Nanobody variants against a cupin type-1 domain-containing protein

The target is a cupin type-1 domain-containing protein.

Target sequence: MTVKHAAQVPEEPVSAGRGTTRQVLIGPDEAPNFAMRRFIMQPGGGMPAHTNTVEHEQYVLRGRARIGIGDRVVEVQRDDVVYIPAGTPHWYEVMGDEPFEFICVVPNRPDRVELVDRPAT

Starting nanobody sequence: EVQLVESGGGLVQPGGSLRLSCAASGFKIKNSWMSWVRQAPGKGLEWIGRIDWDGSTYYNPSLKSLVTISRDNSKNTLYLQMNSLRAEDTATYYCAKLYFDSNVGDLGIDSIAYWGQGTTVTVSS

Folding the sequences together gives this model.
Amino acid sequence: MTVKHAAQVPEEPVSAGRGTTRQVLIGPDEAPNFAMRRFIMQPGGGMPAHTNTVEHEQYVLRGRARIGIGDRVVEVQRDDVVYIPAGTPHWYEVMGDEPFEFICVVPNRPDRVELVDRPAT
Amino acid sequence: EVQLVESGGGLVQPGGSLRLSCAASGFKIKNSWMSWVRQAPGKGLEWIGRIDWDGSTYYNPSLKSLVTISRDNSKNTLYLQMNSLRAEDTATYYCAKLYFDSNVGDLGIDSIAYWGQGTTVTVSS
């Protein structure tokens, strides 16, 4: 059983991102099937187009962003939920002056990240 | 298929300079984490440094003042500039494409997905 305050979890830079950090809130050492991470992207930041070998389930906590998922571009905000299938190209661009933050739940499997060119829209 | 071909090795005098090239095909260097490593005769692998997809560079502290990693994304080519060469820099030099696993924070020799064939540098008078 794990109960902890998220503020106690260190933020680590995300090598594939710009102005992007991540907290591993509940990691594979604590739970066998899923990892819960919090991503924080500063204004002017985001992530370039990339694919992952695992799916993502995301819940937006704060801020606004334009996101690309496959061939679609949408704007998201607090309380939006996002599903990204494994292998699907996606990218993030933070909008406005507020950090964009979301919870990201992934399976505890190896997750190879590949940067790709942004799909045409 | 991923291919990495190093060139520019050869015989150089102590104190000299040399620039190695690594021509990449089958992937885009601009979307990759790339590294240089070397192996002196009879020795283990030594990490030289890397260049990340965003152009950031990181170096082995013991080599930091002697080497510079750069790339030309339009030519899909990685470079290693070496200066003030010494006899101990005699080695086979490899370029490498790393893979990134989002669950692993470090990028080093254990992250190498693909190697080049190597190019030999001999520093001798």
């Amino acid at each position: 059983m794990t109960v902890k305050h998220a503020a106690q979890v260190p933020e680590e830079p995300v090598s594939a991102g710009r102005g992007t950090t991540r907290q591993v809130l509940i990691g594979p050492d604590e739970a066998p099937n899923f990892a819960m991470r919090r991503f924080i992207m500063q204004p002017g930041g985001g992530m370039p187009a990339h694919t992952n070998t695992v799916e993502h389930e995301q819940y937006v906590l704060r801020g606004r962003a334009r996101i690309g998922i496959g061939d679609r571009v949408v704007e998201v905000q607090r309380d939006d939920v996002v599903y990204i299938p494994a292998g699907t190209p996606h990218w993030y661009e933070v909008m406005g002056d507020e950090p964009f933050e979301f919870i990201c739940v992934v399976p505890n499997r190896p997750d190879r990240v590949e940067l790709v060119d942004r799909p045409a829209t | 298929e991923v291919q990495l071909v190093e060139s520019g090795g050869g015989l150089v005098q102590p104190g000299g300079s040399l620039r190695l090239s690594c021509a990449a095909s089958g992937f885009k260097i601009k979307n990759s984490w790339m590294s240089w490593v070397r192996q002196a005769p009879g020795k283990g692998l030594e990490w030289i440094g890397r260049i990340d997809w965003d152009g950031s560079t990181y170096y082995n502290p013991s080599l930091k003042s002697l080497v510079t990693i750069s790339r030309d994304n339009s030519k899909n080519t990685l470079y290693l500039q070496m200066n003030s060469l010494r006899a101990e820099d005699t080695a086979t030099y490899y370029c490498a494409k790393l893979y990134f696993d989002s669950n692993v924070g470090d990028l080093g020799i254990d992250s190498i997905a693909y190697w080049g064939q190597g190019t030999t540098v001999t520093v001798s008078s």

All structures and binding effects here are computed by a model, not measured.

What happens with K28Y, in the nanobody's CDR1 loop?

Prediction: This variant binds worse than the starting design, which remains the baseline. K28 lies against target D117 and forms a salt bridge that neutral tyrosine cannot make. That loss is a likely cause, though the model cannot place the variant reliably.

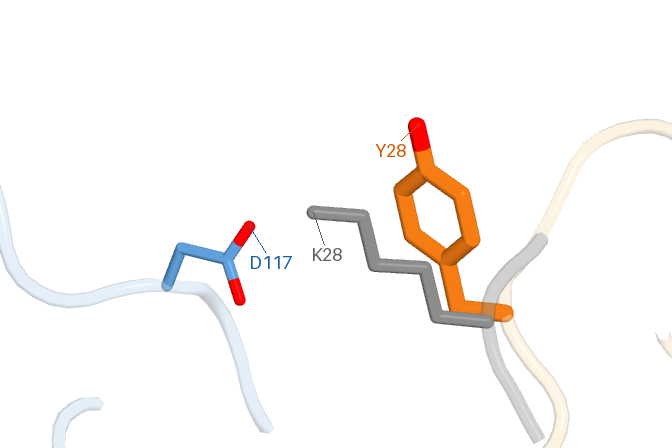
K28Y near target D117, with the old side chain in gray, the new one in orange and target residues in blue. In every panel, a dashed line is a polar contact in that particular model; the text goes by what most predictions agree on, which may be fewer bonds.

How does W33G, also in CDR1, fare?

Prediction: Binding is expected to be far worse. W33 rests on target S15, A16 and L115 and hydrogen-bonds to S15. No dependable complex emerges with glycine, which has no side chain to cover that surface.

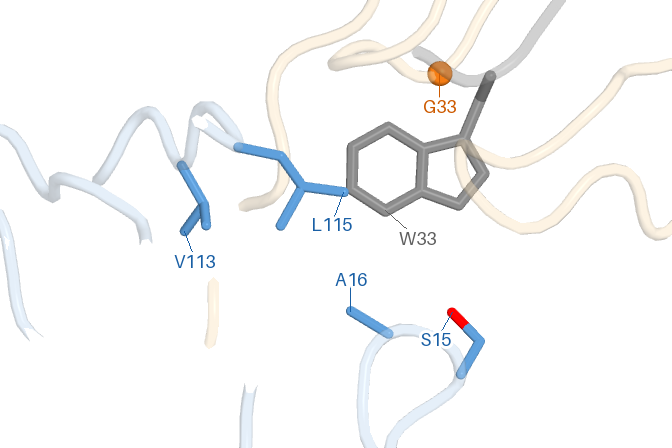
W33G with target S15, A16, V113 and L115.

What about W33F?

Prediction: It binds worse, again without a trustworthy structure, so W33 stays. Phenylalanine is still aromatic, which may explain a milder penalty than glycine's, but its single ring probably covers less of the patch.

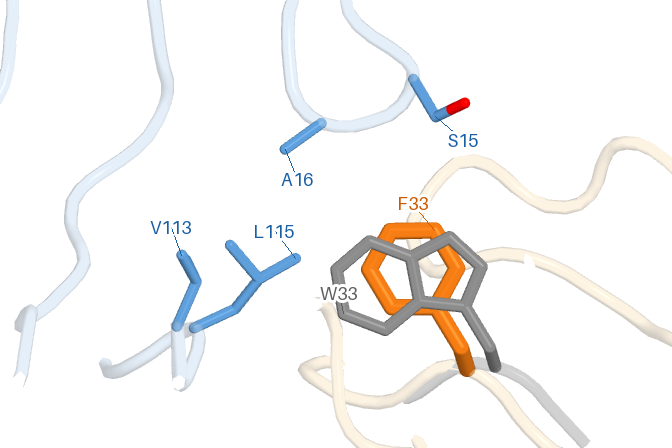
W33F beside target S15, A16, V113 and L115.

What does F100V do in CDR3?

Prediction: The variant is predicted to bind better and becomes the baseline. F100 contacts target S15 and V113. Valine keeps the V113 contact and the backbone hydrogen bond to it, but no longer reaches S15, and binder W33 loses its hydrogen bond to that serine. These losses do not explain the gain. Valine's preference for an extended backbone may suit pairing with the target's strand.

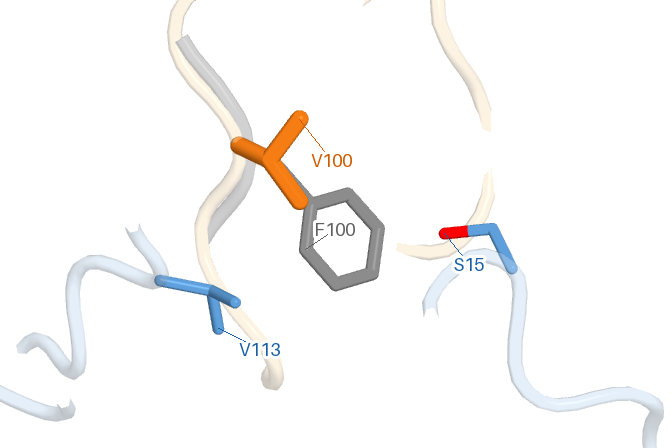
F100V with target S15 and V113.

Back in CDR1, what is the effect of N31L?

Prediction: Modelled binding is better, and L31 joins V100 in the baseline. Asparagine touches target L115 and hydrogen-bonds to D117. Leucine gives up that bond and lies against both L115 and V116, suggesting that a nonpolar side chain is the closer match for this hydrophobic pair.

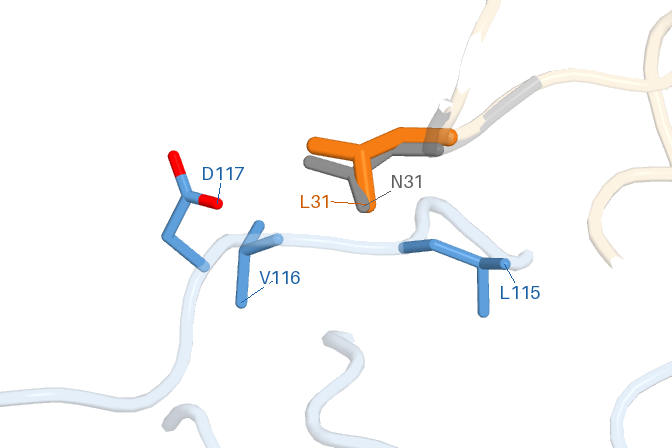
N31L with target L115, V116 and D117.

What if W33Q is combined with L107Q in CDR3?

Prediction: Together they bind far worse. In the baseline, W33 covers target S15, A16 and L115, while L107 only grazes S15. The new contacts are uncertain. Trading the broad ring for a flexible amide is the likelier cause, but neither mutation is tested alone.

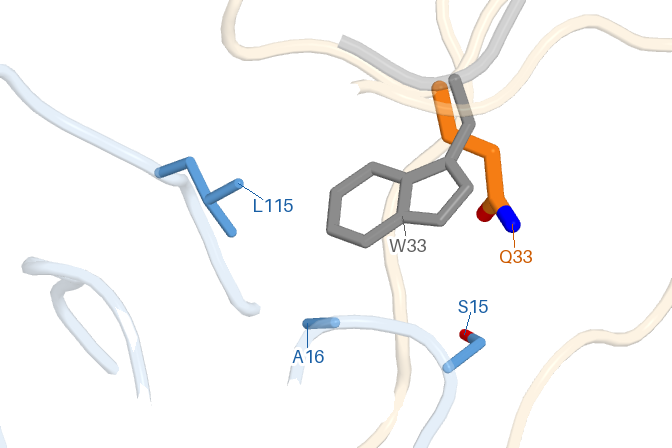
W33Q with target S15, A16 and L115.

How does the CDR3 mutation S102V compare?

Prediction: Far worse binding is expected. The backbone of S102 hydrogen-bonds to target R22 and D111, and its hydroxyl also bonds to D111. Valine preserves the backbone bonds and adds contact with target V113, but has no hydroxyl. The extra packing apparently cannot replace a polar interaction here.

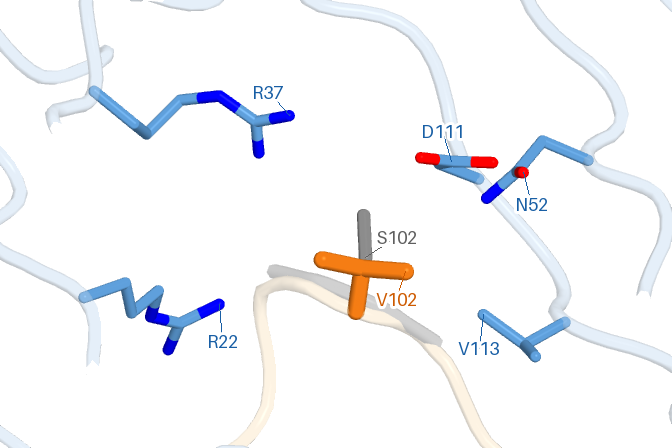
S102V among target R22, R37, N52, D111 and V113.

What comes of pairing L31G with S102E?

Prediction: This variant binds far worse, and its bound arrangement is unresolved. Glycine removes the side chain that meets target L115 and V116, while glutamate puts a negative charge where serine bonds to target D111. This result cannot separate the two effects.

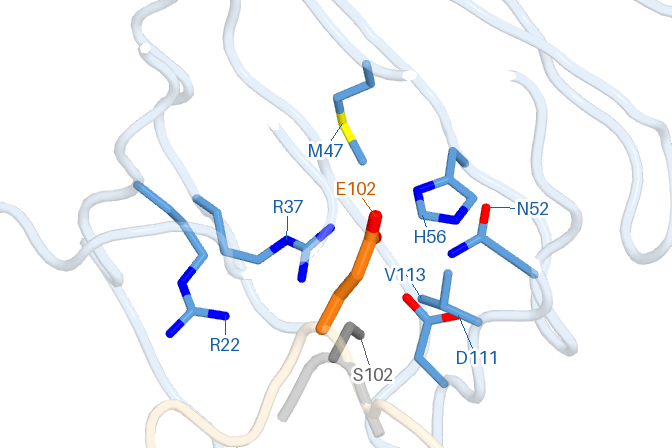
S102E with nearby target residues, including R22, N52 and D111.

How does L31R fare?

Prediction: It is predicted to bind far worse, so L31 is kept. Arginine still touches target L115 and V116 and gains a salt bridge to D117, but binder K28 loses its own bridge to that aspartate. The arginine may simply displace a useful partner while bringing charge onto a hydrophobic patch.

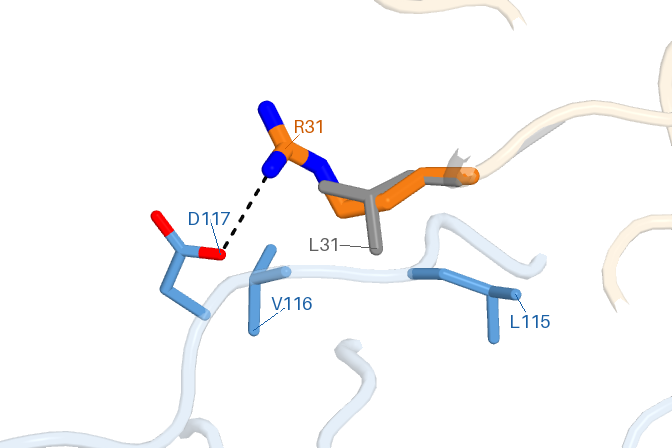
L31R beside target L115, V116 and D117.

What does W33I do?

Prediction: Binding comes out far worse in the model, with no reliable placement on the target. Isoleucine is nonpolar but compact and branched, which suggests that covering target S15, A16 and L115 takes a broad, flat ring as well as hydrophobicity.

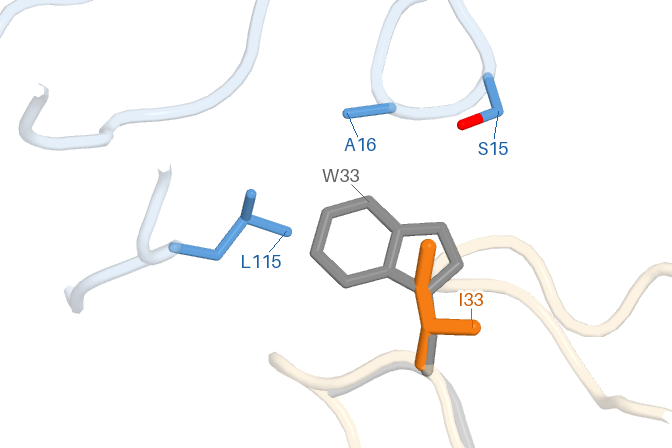
W33I with target S15, A16 and L115.

And N103R, in CDR3?

Prediction: Binding is about the same, and the baseline keeps N103. Both side chains hydrogen-bond to the backbone of target R109. Arginine also leans against that loop residue, with no evident benefit.

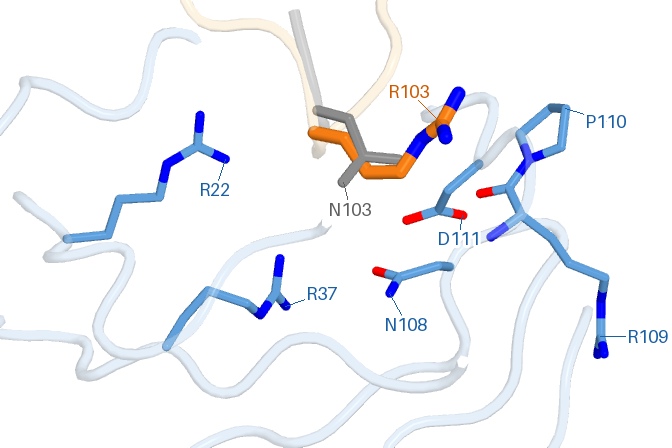
N103R near target R22, R37 and N108 through D111.

What happens when K30R in CDR1 accompanies A113D in CDR3?

Prediction: The pair is predicted to bind better, and both mutations enter the baseline. K30 only brushes target D117 in the preceding baseline, whereas R30 forms a salt bridge with it. Binder A113 has no consistent partner, whereas D113 pairs with target R112. Binder N103 also moves its hydrogen bond from target R109 to R37. Matching charges plausibly account for the gain, though neither mutation can be credited alone.

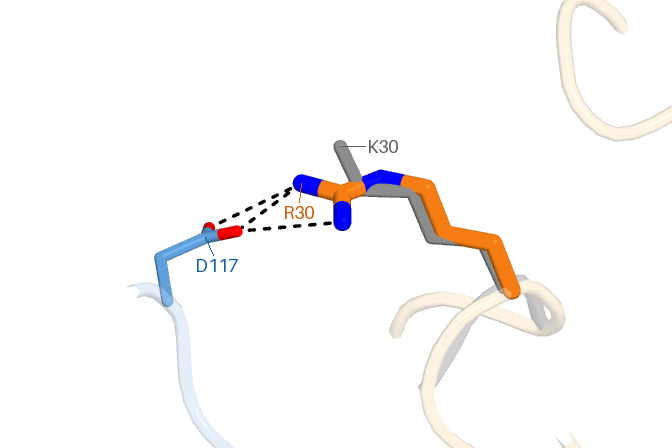
K30R next to target D117.

In CDR2, what is the effect of D54Y?

Prediction: The variant binds far worse. D54 forms a salt bridge with target R18, while tyrosine merely skims S15 and G17. Binder W53 gains a hydrogen bond to the backbone of target A16 but loses contact with R18, and binder N103 loses its bond to target R37. The aspartate probably helps hold R18 against CDR2.

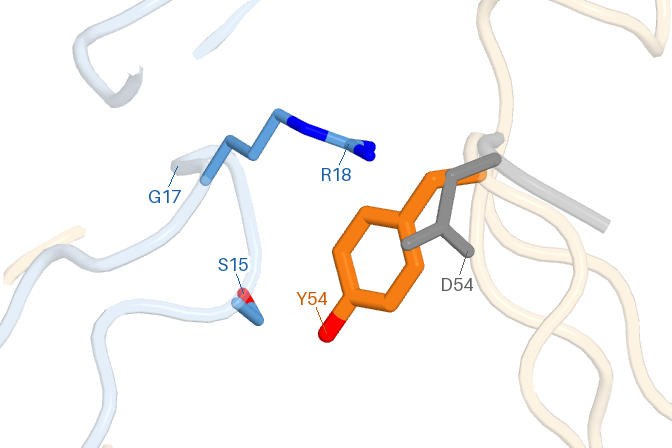
D54Y with target S15, G17 and R18.

What about S102E on its own?

Prediction: Computed binding is essentially unchanged, so S102 stays. Glutamate retains the backbone bonds to target R22 and D111, trades serine's side-chain bond to D111 for one to N52, and touches V113. The new contacts may offset repulsion from nearby D111. This points toward L31G as the problem in the earlier pairing, although the baseline has since changed.

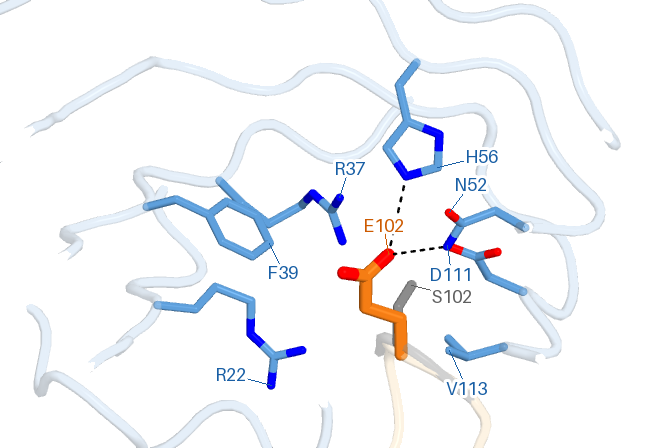
S102E among target residues including R22, N52, D111 and V113.

How does N103Y compare?

Prediction: It binds about as well as the baseline and is not carried forward. Asparagine's hydrogen bond to target R37 gives way to one with the backbone of target P107, plus contact with P28. The exchange appears roughly even.

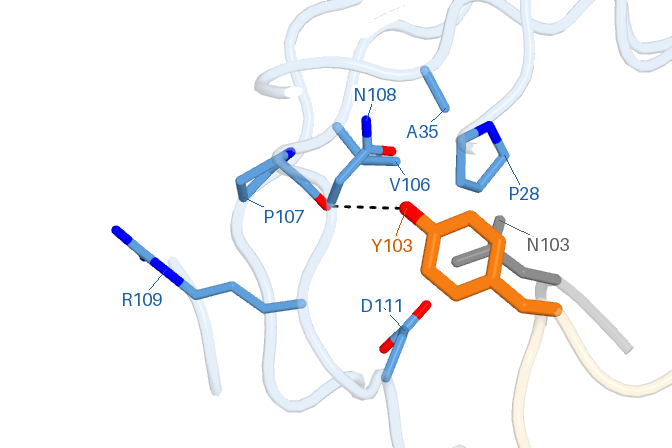
N103Y with surrounding target residues, including P28 and P107.

What do S102I and D106T, both in CDR3, do together?

Prediction: Worse binding is expected, and neither is kept. Isoleucine maintains the backbone bonds and contacts target V14, F39, D111 and V113, but loses serine's side-chain bond to D111. Binder position 106 has no steady target contact before or after, and binder K97 no longer sits near the like-charged target R112. The result echoes S102V, though D106T may contribute.

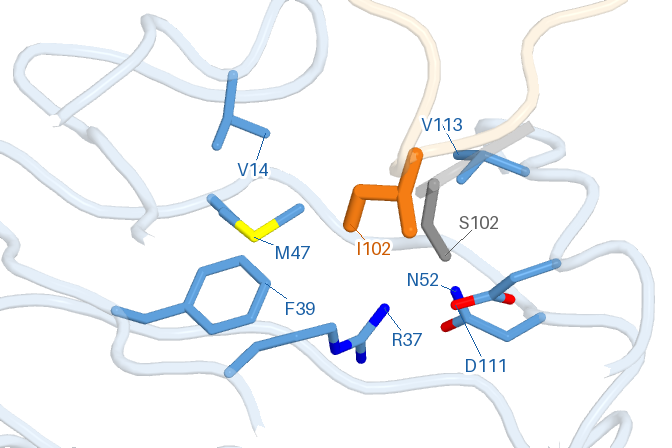
S102I with target residues including V14, F39, D111 and V113.

The best design overall carries K30R, N31L, F100V and A113D. It is predicted to bind far better than the starting design, and its interface is modelled with confidence.

Final nanobody sequence: EVQLVESGGGLVQPGGSLRLSCAASGFKIRLSWMSWVRQAPGKGLEWIGRIDWDGSTYYNPSLKSLVTISRDNSKNTLYLQMNSLRAEDTATYYCAKLYVDSNVGDLGIDSIDYWGQGTTVTVSS

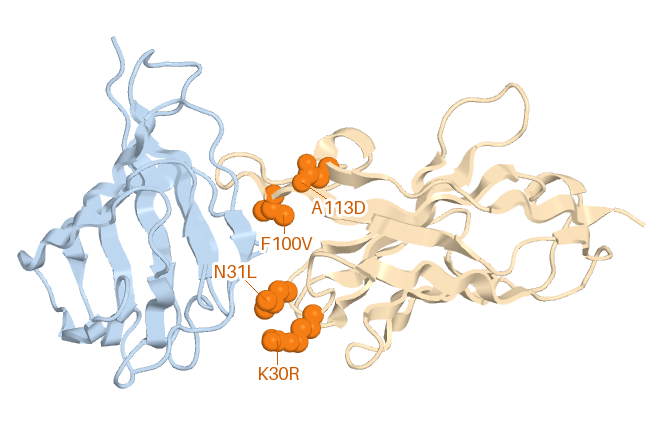
The final complex, with the target in pale blue, the binder in pale orange and side chains that differ from the start as orange spheres.

So what does this target want from a binder? The predictions favor large aromatic side chains over the target's S15 loop and L115. Binder W33 outperforms every replacement tried, and W53 contacts the same region, though it is never varied. Nearby, leucine at binder position 31 suits target L115 and V116.

In CDR3, the predictions favor valine over phenylalanine at position 100, where the backbone pairs with target V113. Binder position 102 appears to need a side chain that can hydrogen-bond, with serine and glutamate faring alike. Position 103 is more forgiving, accepting asparagine, arginine or tyrosine.

Around these contacts, the predictions favor complementary charges: binder K28 and R30 facing target D117, binder D54 facing target R18, and binder D113 facing target R112, with R30 and D113 supported only as a pair. They argue against shrinking W33, placing arginine at 31, using a branched hydrophobic residue at 102, or trading the charge at 28 or 54 for tyrosine.